The binder covers a largely helical surface of a tail assembly chaperone, along with a loop between helices and the C-terminal tail. This surface mixes leucines and other nonpolar side chains with several glutamates and an exposed lysine. The binder is a nanobody of 114 residues.

Target sequence: MTFEVPASQASIKQNQFEFKIPGERKGRSLPKMEFLPLGIRNRMAQAAKPLQAAEEAGRKPSDDELEAMGQVQLDLLERYSPGVTDALDETQLSALLVAWQEASGISVGE

Starting nanobody: QVQLVESGGGLVQAGGSLRLSCAASGSNIRFYYAGWYRQAPGKQRELVAAIGMFGRINYADSVKGRFTLSRDNAKNTVYLQMNSLKPEDTAVYYCNVDGLRSYWGQGTQVTVSS

This is the structural model for those sequences.
Amino acid sequence: MTFEVPASQASIKQNQFEFKIPGERKGRSLPKMEFLPLGIRNRMAQAAKPLQAAEEAGRKPSDDELEAMGQVQLDLLERYSPGVTDALDETQLSALLVAWQEASGISVGE
Amino acid sequence: QVQLVESGGGLVQAGGSLRLSCAASGSNIRFYYAGWYRQAPGKQRELVAAIGMFGRINYADSVKGRFTLSRDNAKNTVYLQMNSLKPEDTAVYYCNVDGLRSYWGQGTQVTVSS
Repeated sequence: MTFEVPASQASIKQNQFEFKIPGERKGRSLPKMEFLPLGIRNRMAQAAKPLQAAEEAGRKPSDDELEAMGQVQLDLLERYSPGVTDALDETQLSALLVAWQEASGISVGE
Repeated sequence: QVQLVESGGGLVQAGGSLRLSCAASGSNIRFYYAGWYRQAPGKQRELVAAIGMFGRINYADSVKGRFTLSRDNAKNTVYLQMNSLKPEDTAVYYCNVDGLRSYWGQGTQVTVSS
């Protein structure tokens, strides 16, 4: 007997973040952050902890702390939208990541 | 490459006001962390005011009650309203914002005459 895992809530259209890359005819989508797999959410949470601690302490995040969070986010974008990190420059990728976070309604470090 | 454009600096009499602005050049990017630092001649760069990724605003003790940091999300612009200026506020003021990396402006001079 084989247990079948139920379908993910991430597959529901309302739980998708949609975006369009300049020069591409069709849009792309990826799950809103709160519907990502648990192991991935845990990676994001670990990267976000130092950023939250810095803010609570009234200090600026270090370059290493920003890079760690940024790398996790870029890895996730590439996982769900292959080729995106080769198609966009740093400013475009930064804007996309913030839009994904805002559309997700999830605060980093929840 | 991201360039930050500071504006609003200048010469002002003690007790006066200035409003600094910072926006990304040529793009409307959103930022995780944004704020202002300042450096007077012969001194280390110090925090003035910053807003973090989780919405907390931190002010240096020396400016609390006189300076107000704000953000226009539609323009991705950060403002520093500086009231009741003192000669000791004289410095180069640097905008700092964080996205994938930490970005710094070229600086804008604020000079407060007695």

Numbering runs sequentially along each chain and follows no antibody scheme. All structures and effects described here come from computational prediction and may not hold for real binding.

At the start, the binder's CDR2 loop forms several hydrogen bonds with target E55, CDR1 reaches target Q73, and CDR3 touches target K60, L74, E90 and L97. Each step alters the reference, meaning the best design so far, and is compared with it. Residues belong to the binder unless marked as the target's.

## Step 1: F31I/S102D

F31I/S102D is predicted to be beneficial and becomes the reference. In CDR3, S102 donates or accepts a hydrogen bond at target K60, whereas D102 forms a salt bridge with it, despite the like charge of target D63 nearby. In CDR1, F31 has no steady contact and I31 only grazes target V108. Neighboring R30 trades its salt bridge with target E102 for hydrogen bonds to target S94 and Q101. The new charge pair is a plausible source of the gain, but neither change is tested alone.

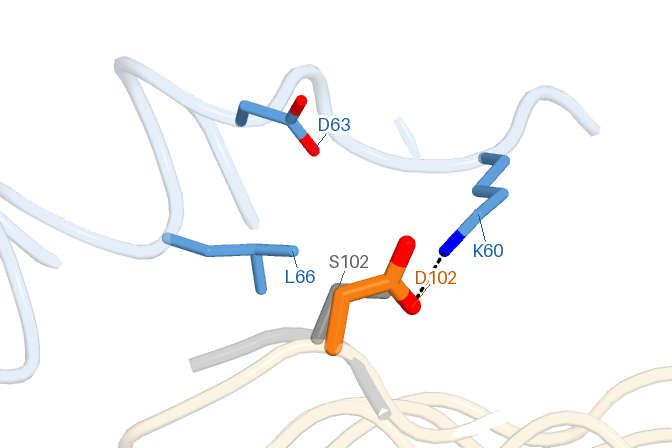
S102D beside target K60, D63 and L66, with the old side chain gray, the new one orange and target residues blue. Throughout, dashed lines are the polar contacts of just the one model drawn; the discussion ignores those that don't recur across predictions.

## Step 2: L100P/R101G

The CDR3 pair L100P/R101G is predicted to be severely damaging. In the reference, L100 lies against target G70, L74, S94 and L97, and R101 forms a salt bridge with target E90. The variant cannot be placed on the target with confidence. Proline restricts the backbone and glycine removes a charge, and this step cannot tell their effects apart.

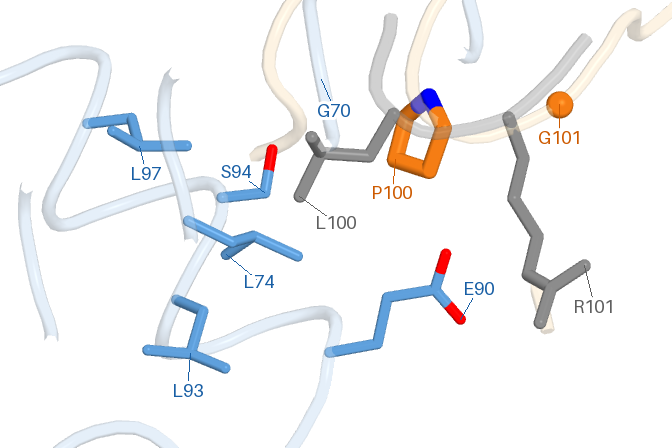
L100P/R101G with target G70, L74, E90, L93, S94 and L97.

## Step 3: I29F/N58I

I29F/N58I is predicted to be deleterious. I29 rests on target S94, while the bulkier F29 only brushes that helix. In CDR2, I58 lies along target G58, R59 and K60, but cannot make the side-chain hydrogen bond that N58 offers the backbone of target E55. The salt bridge between D102 and target K60 also disappears, so lost polar contacts may outweigh the added packing.

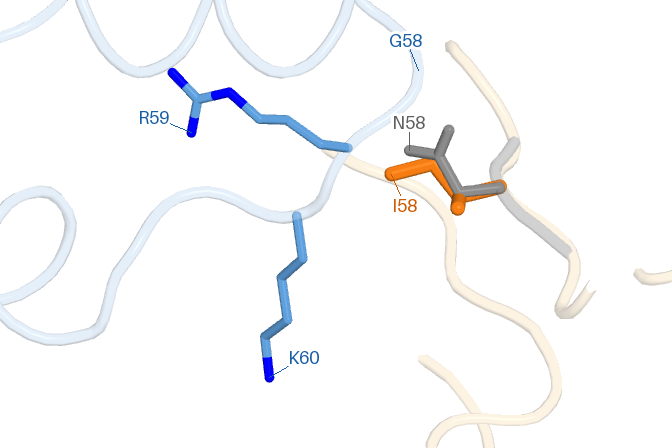
N58I near target G58, R59 and K60, with the old binder laid onto the new pose.

## Step 4: R30S/G99R

For R30S/G99R, the predicted effect is damaging. R30 packs against target L97 and V98 and hydrogen-bonds to target S94 and Q101, whereas S30 just reaches target V98. In CDR3, G99 has no steady contact, and R99 adds bulk and charge for only a glancing touch on target S94. Y32 and M53 both leave target L51. Either change could be responsible.

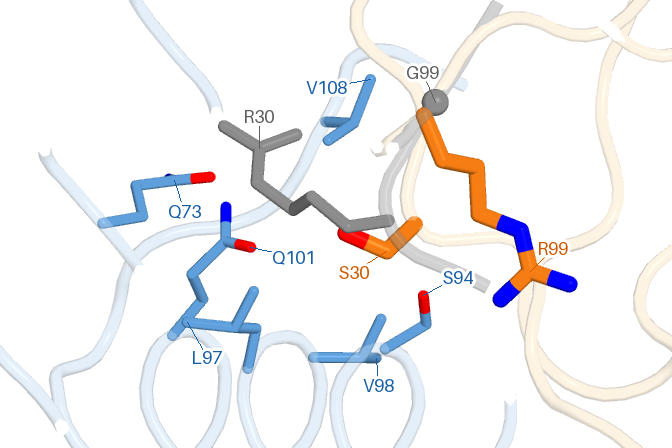
R30S/G99R with target Q73, S94, L97, V98, Q101 and V108.

## Step 5: M53S

M53S, in CDR2, is predicted to be strongly deleterious. The backbone hydrogen bond to target E55 survives, but serine gives up the methionine's packing on target L51. Y32 also loses its packing on target G70 and Q73. The long nonpolar side chain may therefore help to seat its neighbors as well as touching the target itself.

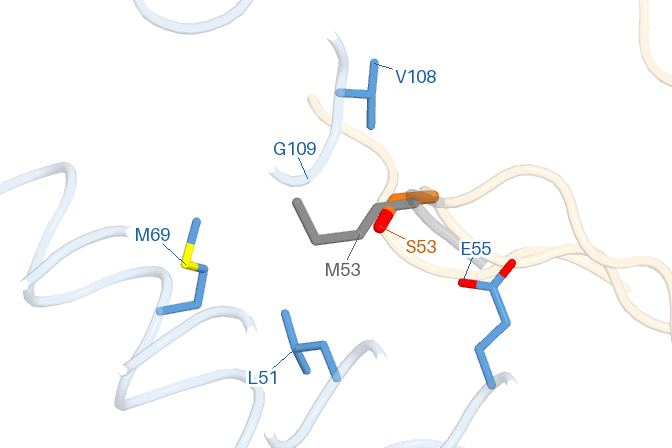
M53S among target L51, E55, M69, V108 and G109.

## Step 6: R30S/D98V

R30S/D98V is predicted to be advantageous, and both changes are carried forward. S30 again gives up the arginine's hydrogen bonds, lightly touching target V98 and V108. In CDR3, the binder's new V98 loses the salt bridge that D98 makes with target K60 but still packs on target L66, where a nonpolar side chain may fit better. Since R30S appears here too, G99R becomes the likelier cause of the setback in step 4.

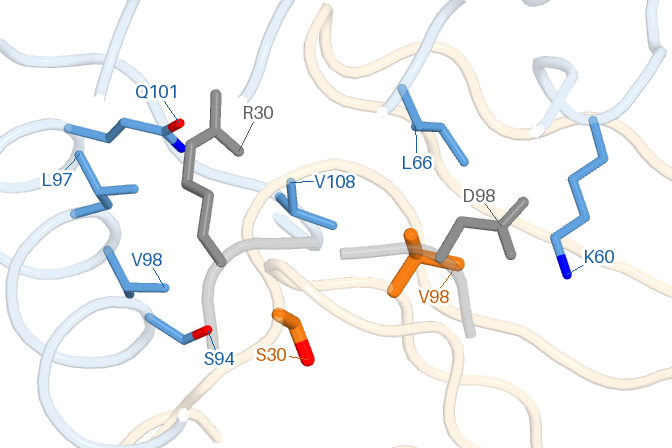
R30S/D98V with target K60, L66, S94, L97, V98, Q101 and V108.

## Step 7: S30R

The reversal S30R is predicted to be severely damaging, so serine stays. Arginine recovers the hydrogen bonds to target S94 and Q101, but packing is lost between Y32 and target Q73, L100 and target L74, and framework N73 and target E110. With valine at binder position 98, the small residue is clearly favored, perhaps because arginine makes its contacts at the expense of the surrounding fit.

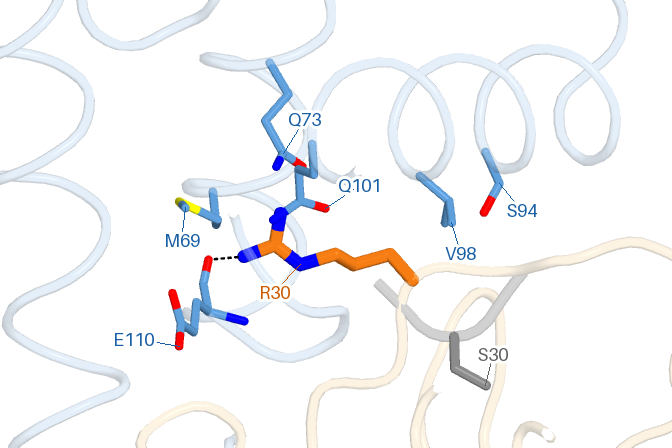
S30R with target M69, Q73, S94, V98, Q101 and E110.

## Step 8: R101G

On its own, R101G is predicted to be beneficial, and it joins the reference. The salt bridge to target E90 goes, leaving glycine in faint contact with target E90 and S94, while Y103 gains a hydrogen bond to that glutamate. Removing the long side chain may let CDR3 settle more comfortably. The result also points to L100P as the probable problem in step 2.

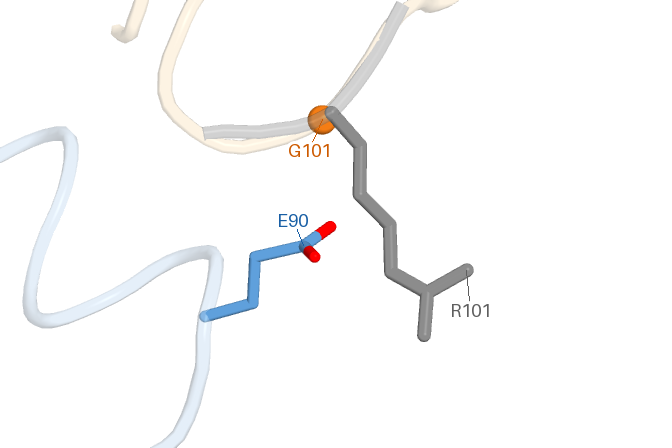
R101G beside target E90.

## Step 9: Y32S

A strongly deleterious effect is predicted for Y32S. The CDR1 tyrosine packs against target L51, L66, M69 and Q73, and hydrogen-bonds to target Q73 and the backbone of target G70. Serine keeps no steady contact, and I29 and I31 lose their hold on target S94. A hydroxyl apparently achieves little here without the ring that carries it and fills the site.

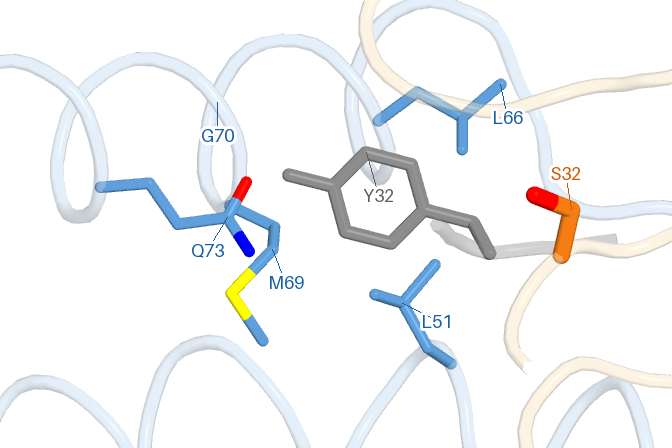
Y32S with target L51, L66, M69, G70 and Q73.

## Step 10: N28V/N58Q

N28V/N58Q is predicted to be damaging. N28, in CDR1, lies against target V98, but its replacement makes no lasting contact. Q58 still touches target G58 yet, being one carbon longer than asparagine, misses the hydrogen bond to the backbone of target E55. Both replacements of N58 lose this bond, which suggests that it matters, although each comes with a second change.

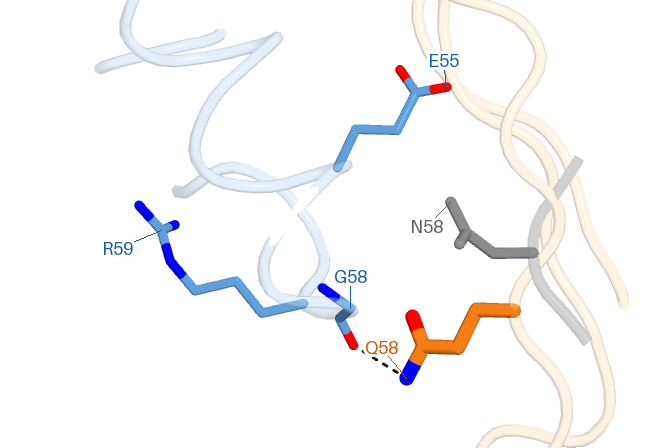
N58Q near target E55, G58 and R59.

## Step 11: G52A/V98A

The pair G52A/V98A is predicted to be deleterious. In CDR2, A52 presses on target E55, which glycine only skims, and M53 loses its backbone hydrogen bond to that residue. A98 still reaches target L66, but with less nonpolar surface than valine. Crowding at the first position, thinner packing at the second, or both could account for the outcome.

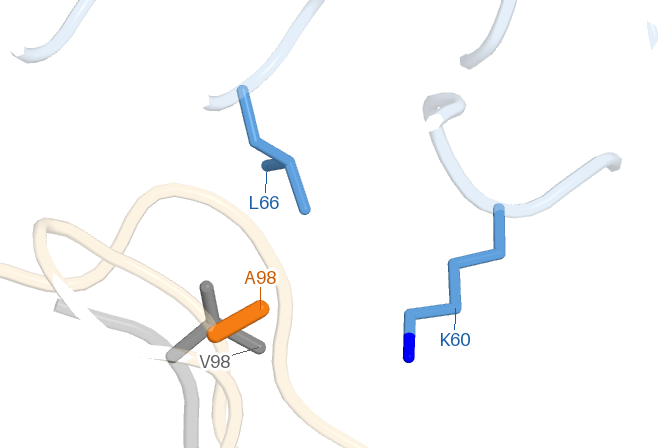
The binder's V98A beside target K60 and L66.

## Step 12: G52N

G52N is predicted to be severely damaging. Glycine sits just within reach of target E55 and V108, and with asparagine there is no reliable binding pose from which to read contacts. Together with step 11, this suggests that CDR2 needs either the small size or the backbone freedom of glycine here.

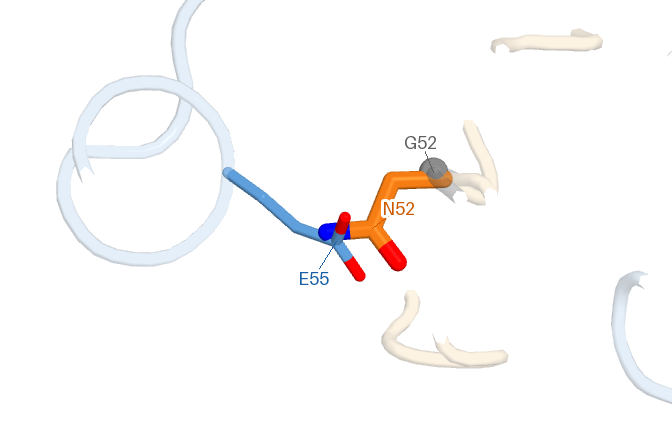
G52N near target E55, with the variant laid onto the earlier design's pose.

## Step 13: D102T

The prediction for D102T is strongly deleterious. Threonine relieves the like-charge approach to target D63 but cannot form the salt bridge with target K60, and no convincing pose emerges. Since step 6, D102 has been the binder's only salt-bridge partner for that lysine, which may explain the sensitivity.

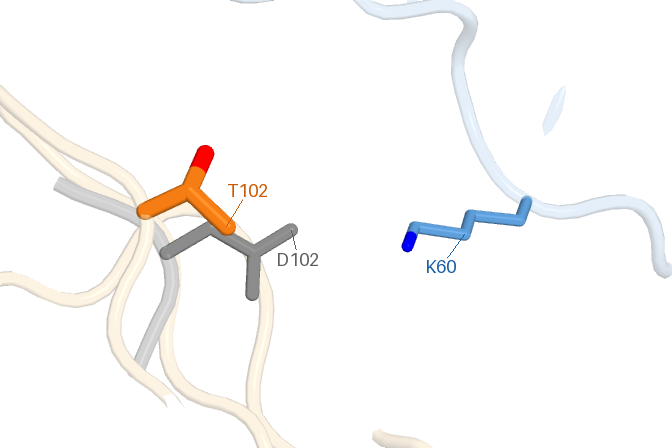
D102T beside target K60.

## Step 14: G55Y/L100F

G55Y/L100F is predicted to be severely damaging. Y55 keeps the backbone hydrogen bond to target E55 and adds packing on target V108 and G109. F100 retains the leucine's packing partners and adds target G70, but loses a backbone hydrogen bond to target S94. Meanwhile I31 comes away from target S94 and L97, and framework V2 from target T91. One or both rings may be too bulky for the existing fit.

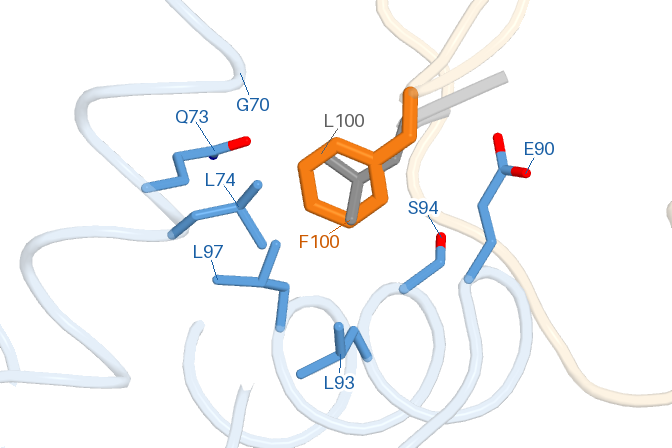
L100F among target G70, Q73, L74, E90, L93, S94 and L97.

## Step 15: I51S

I51S is predicted to be neutral, and the reference keeps isoleucine. Packing on target V108 and G109 gives way to a hydrogen bond with the backbone of target G109, and framework R71 and N73 gain contacts with the same tail. This edge of CDR2 seems to accept either nonpolar or polar contact.

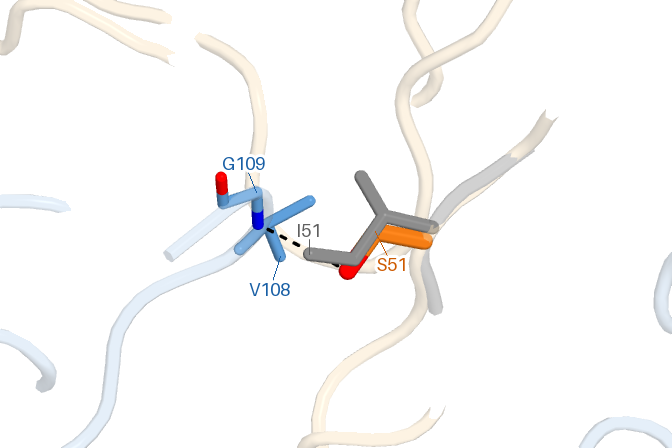
I51S beside target V108 and G109.

## Step 16: Y32T/F54L

Y32T/F54L is predicted to be strongly deleterious. T32 makes only marginal contact with target L51 and L66 and loses both of the tyrosine's hydrogen bonds. In CDR2, L54 holds on to target Q52 and E55 but lacks the phenylalanine's contact with target L51. Given step 9, losing Y32 could be enough, so the cost of F54L remains uncertain.

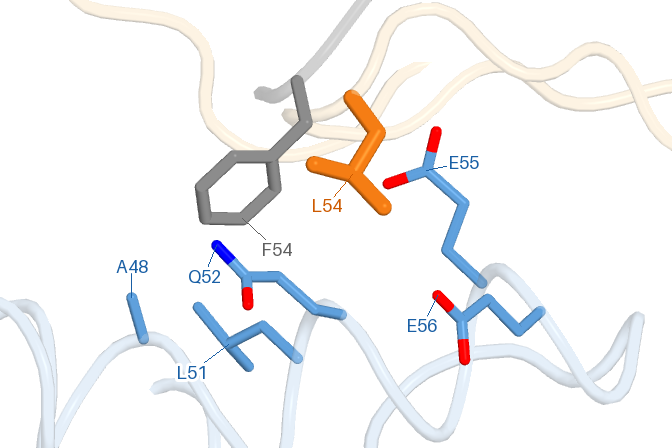
F54L with target A48, L51, Q52, E55 and E56.

## Step 17: F54N

For F54N alone, the predicted effect is severely damaging. The backbone hydrogen bond to target E55 remains, but packing on target L51, Q52 and E55 vanishes, and Y32 loses its bond to target G70. A small polar amide is probably a poor substitute for a broad ring lying on this helix.

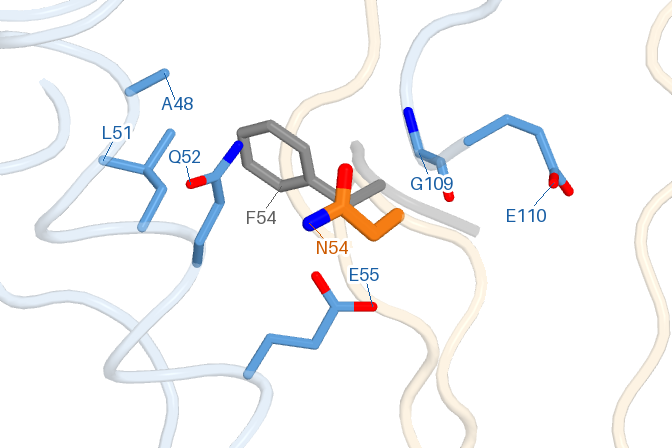
F54N with target A48, L51, Q52, E55, G109 and E110.

## Step 18: G99Q

G99Q is predicted to be deleterious. Glutamine packs on target S94, which glycine hardly reaches, but Y32 loses its contact with target L51 and its hydrogen bond to target G70. As with arginine in step 4, a long side chain here may disturb the neighboring tyrosine.

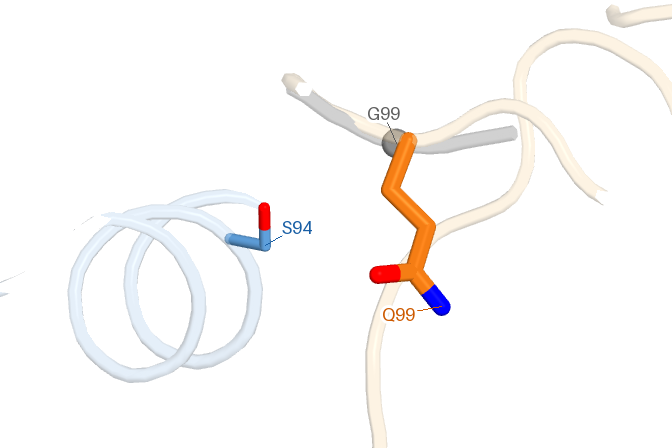
G99Q beside target S94.

## The final design

The best design is the reference from step 8, carrying R30S/F31I/D98V/R101G/S102D. It has a confidently modelled interface and is predicted to be a large improvement on the start.

Final nanobody: QVQLVESGGGLVQAGGSLRLSCAASGSNISIYYAGWYRQAPGKQRELVAAIGMFGRINYADSVKGRFTLSRDNAKNTVYLQMNSLKPEDTAVYYCNVVGLGDYWGQGTQVTVSS

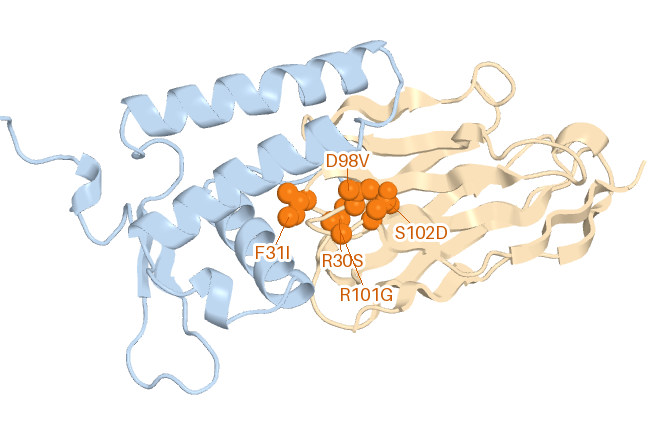
The whole final complex, with the target pale blue, the binder pale orange and side chains that differ from the start as orange spheres.

## What the target wants

The predictions favor aromatic side chains at two binder positions: Y32, spanning target L51, L66, M69, G70 and Q73, and F54, covering target L51, Q52 and E55. They also favor methionine over serine at position 53. L100 lies against target L74, L93 and L97, and the binder's V98 against target L66, though the evidence for these two comes from paired changes.

The preferred polar contacts are a salt bridge from D102 to target K60 and hydrogen bonds from CDR2 to target E55, probably including that of N58. Small residues are favored at binder positions 30, 52, 99 and 101, while position 51 tolerates isoleucine or serine.

The predictions argue against shrinking the aromatic anchors, removing the charge at position 102, placing proline at position 100, or adding bulk where the loops run close to the target. An extra hydrogen bond or salt bridge is not expected to help if it unsettles the packing around it.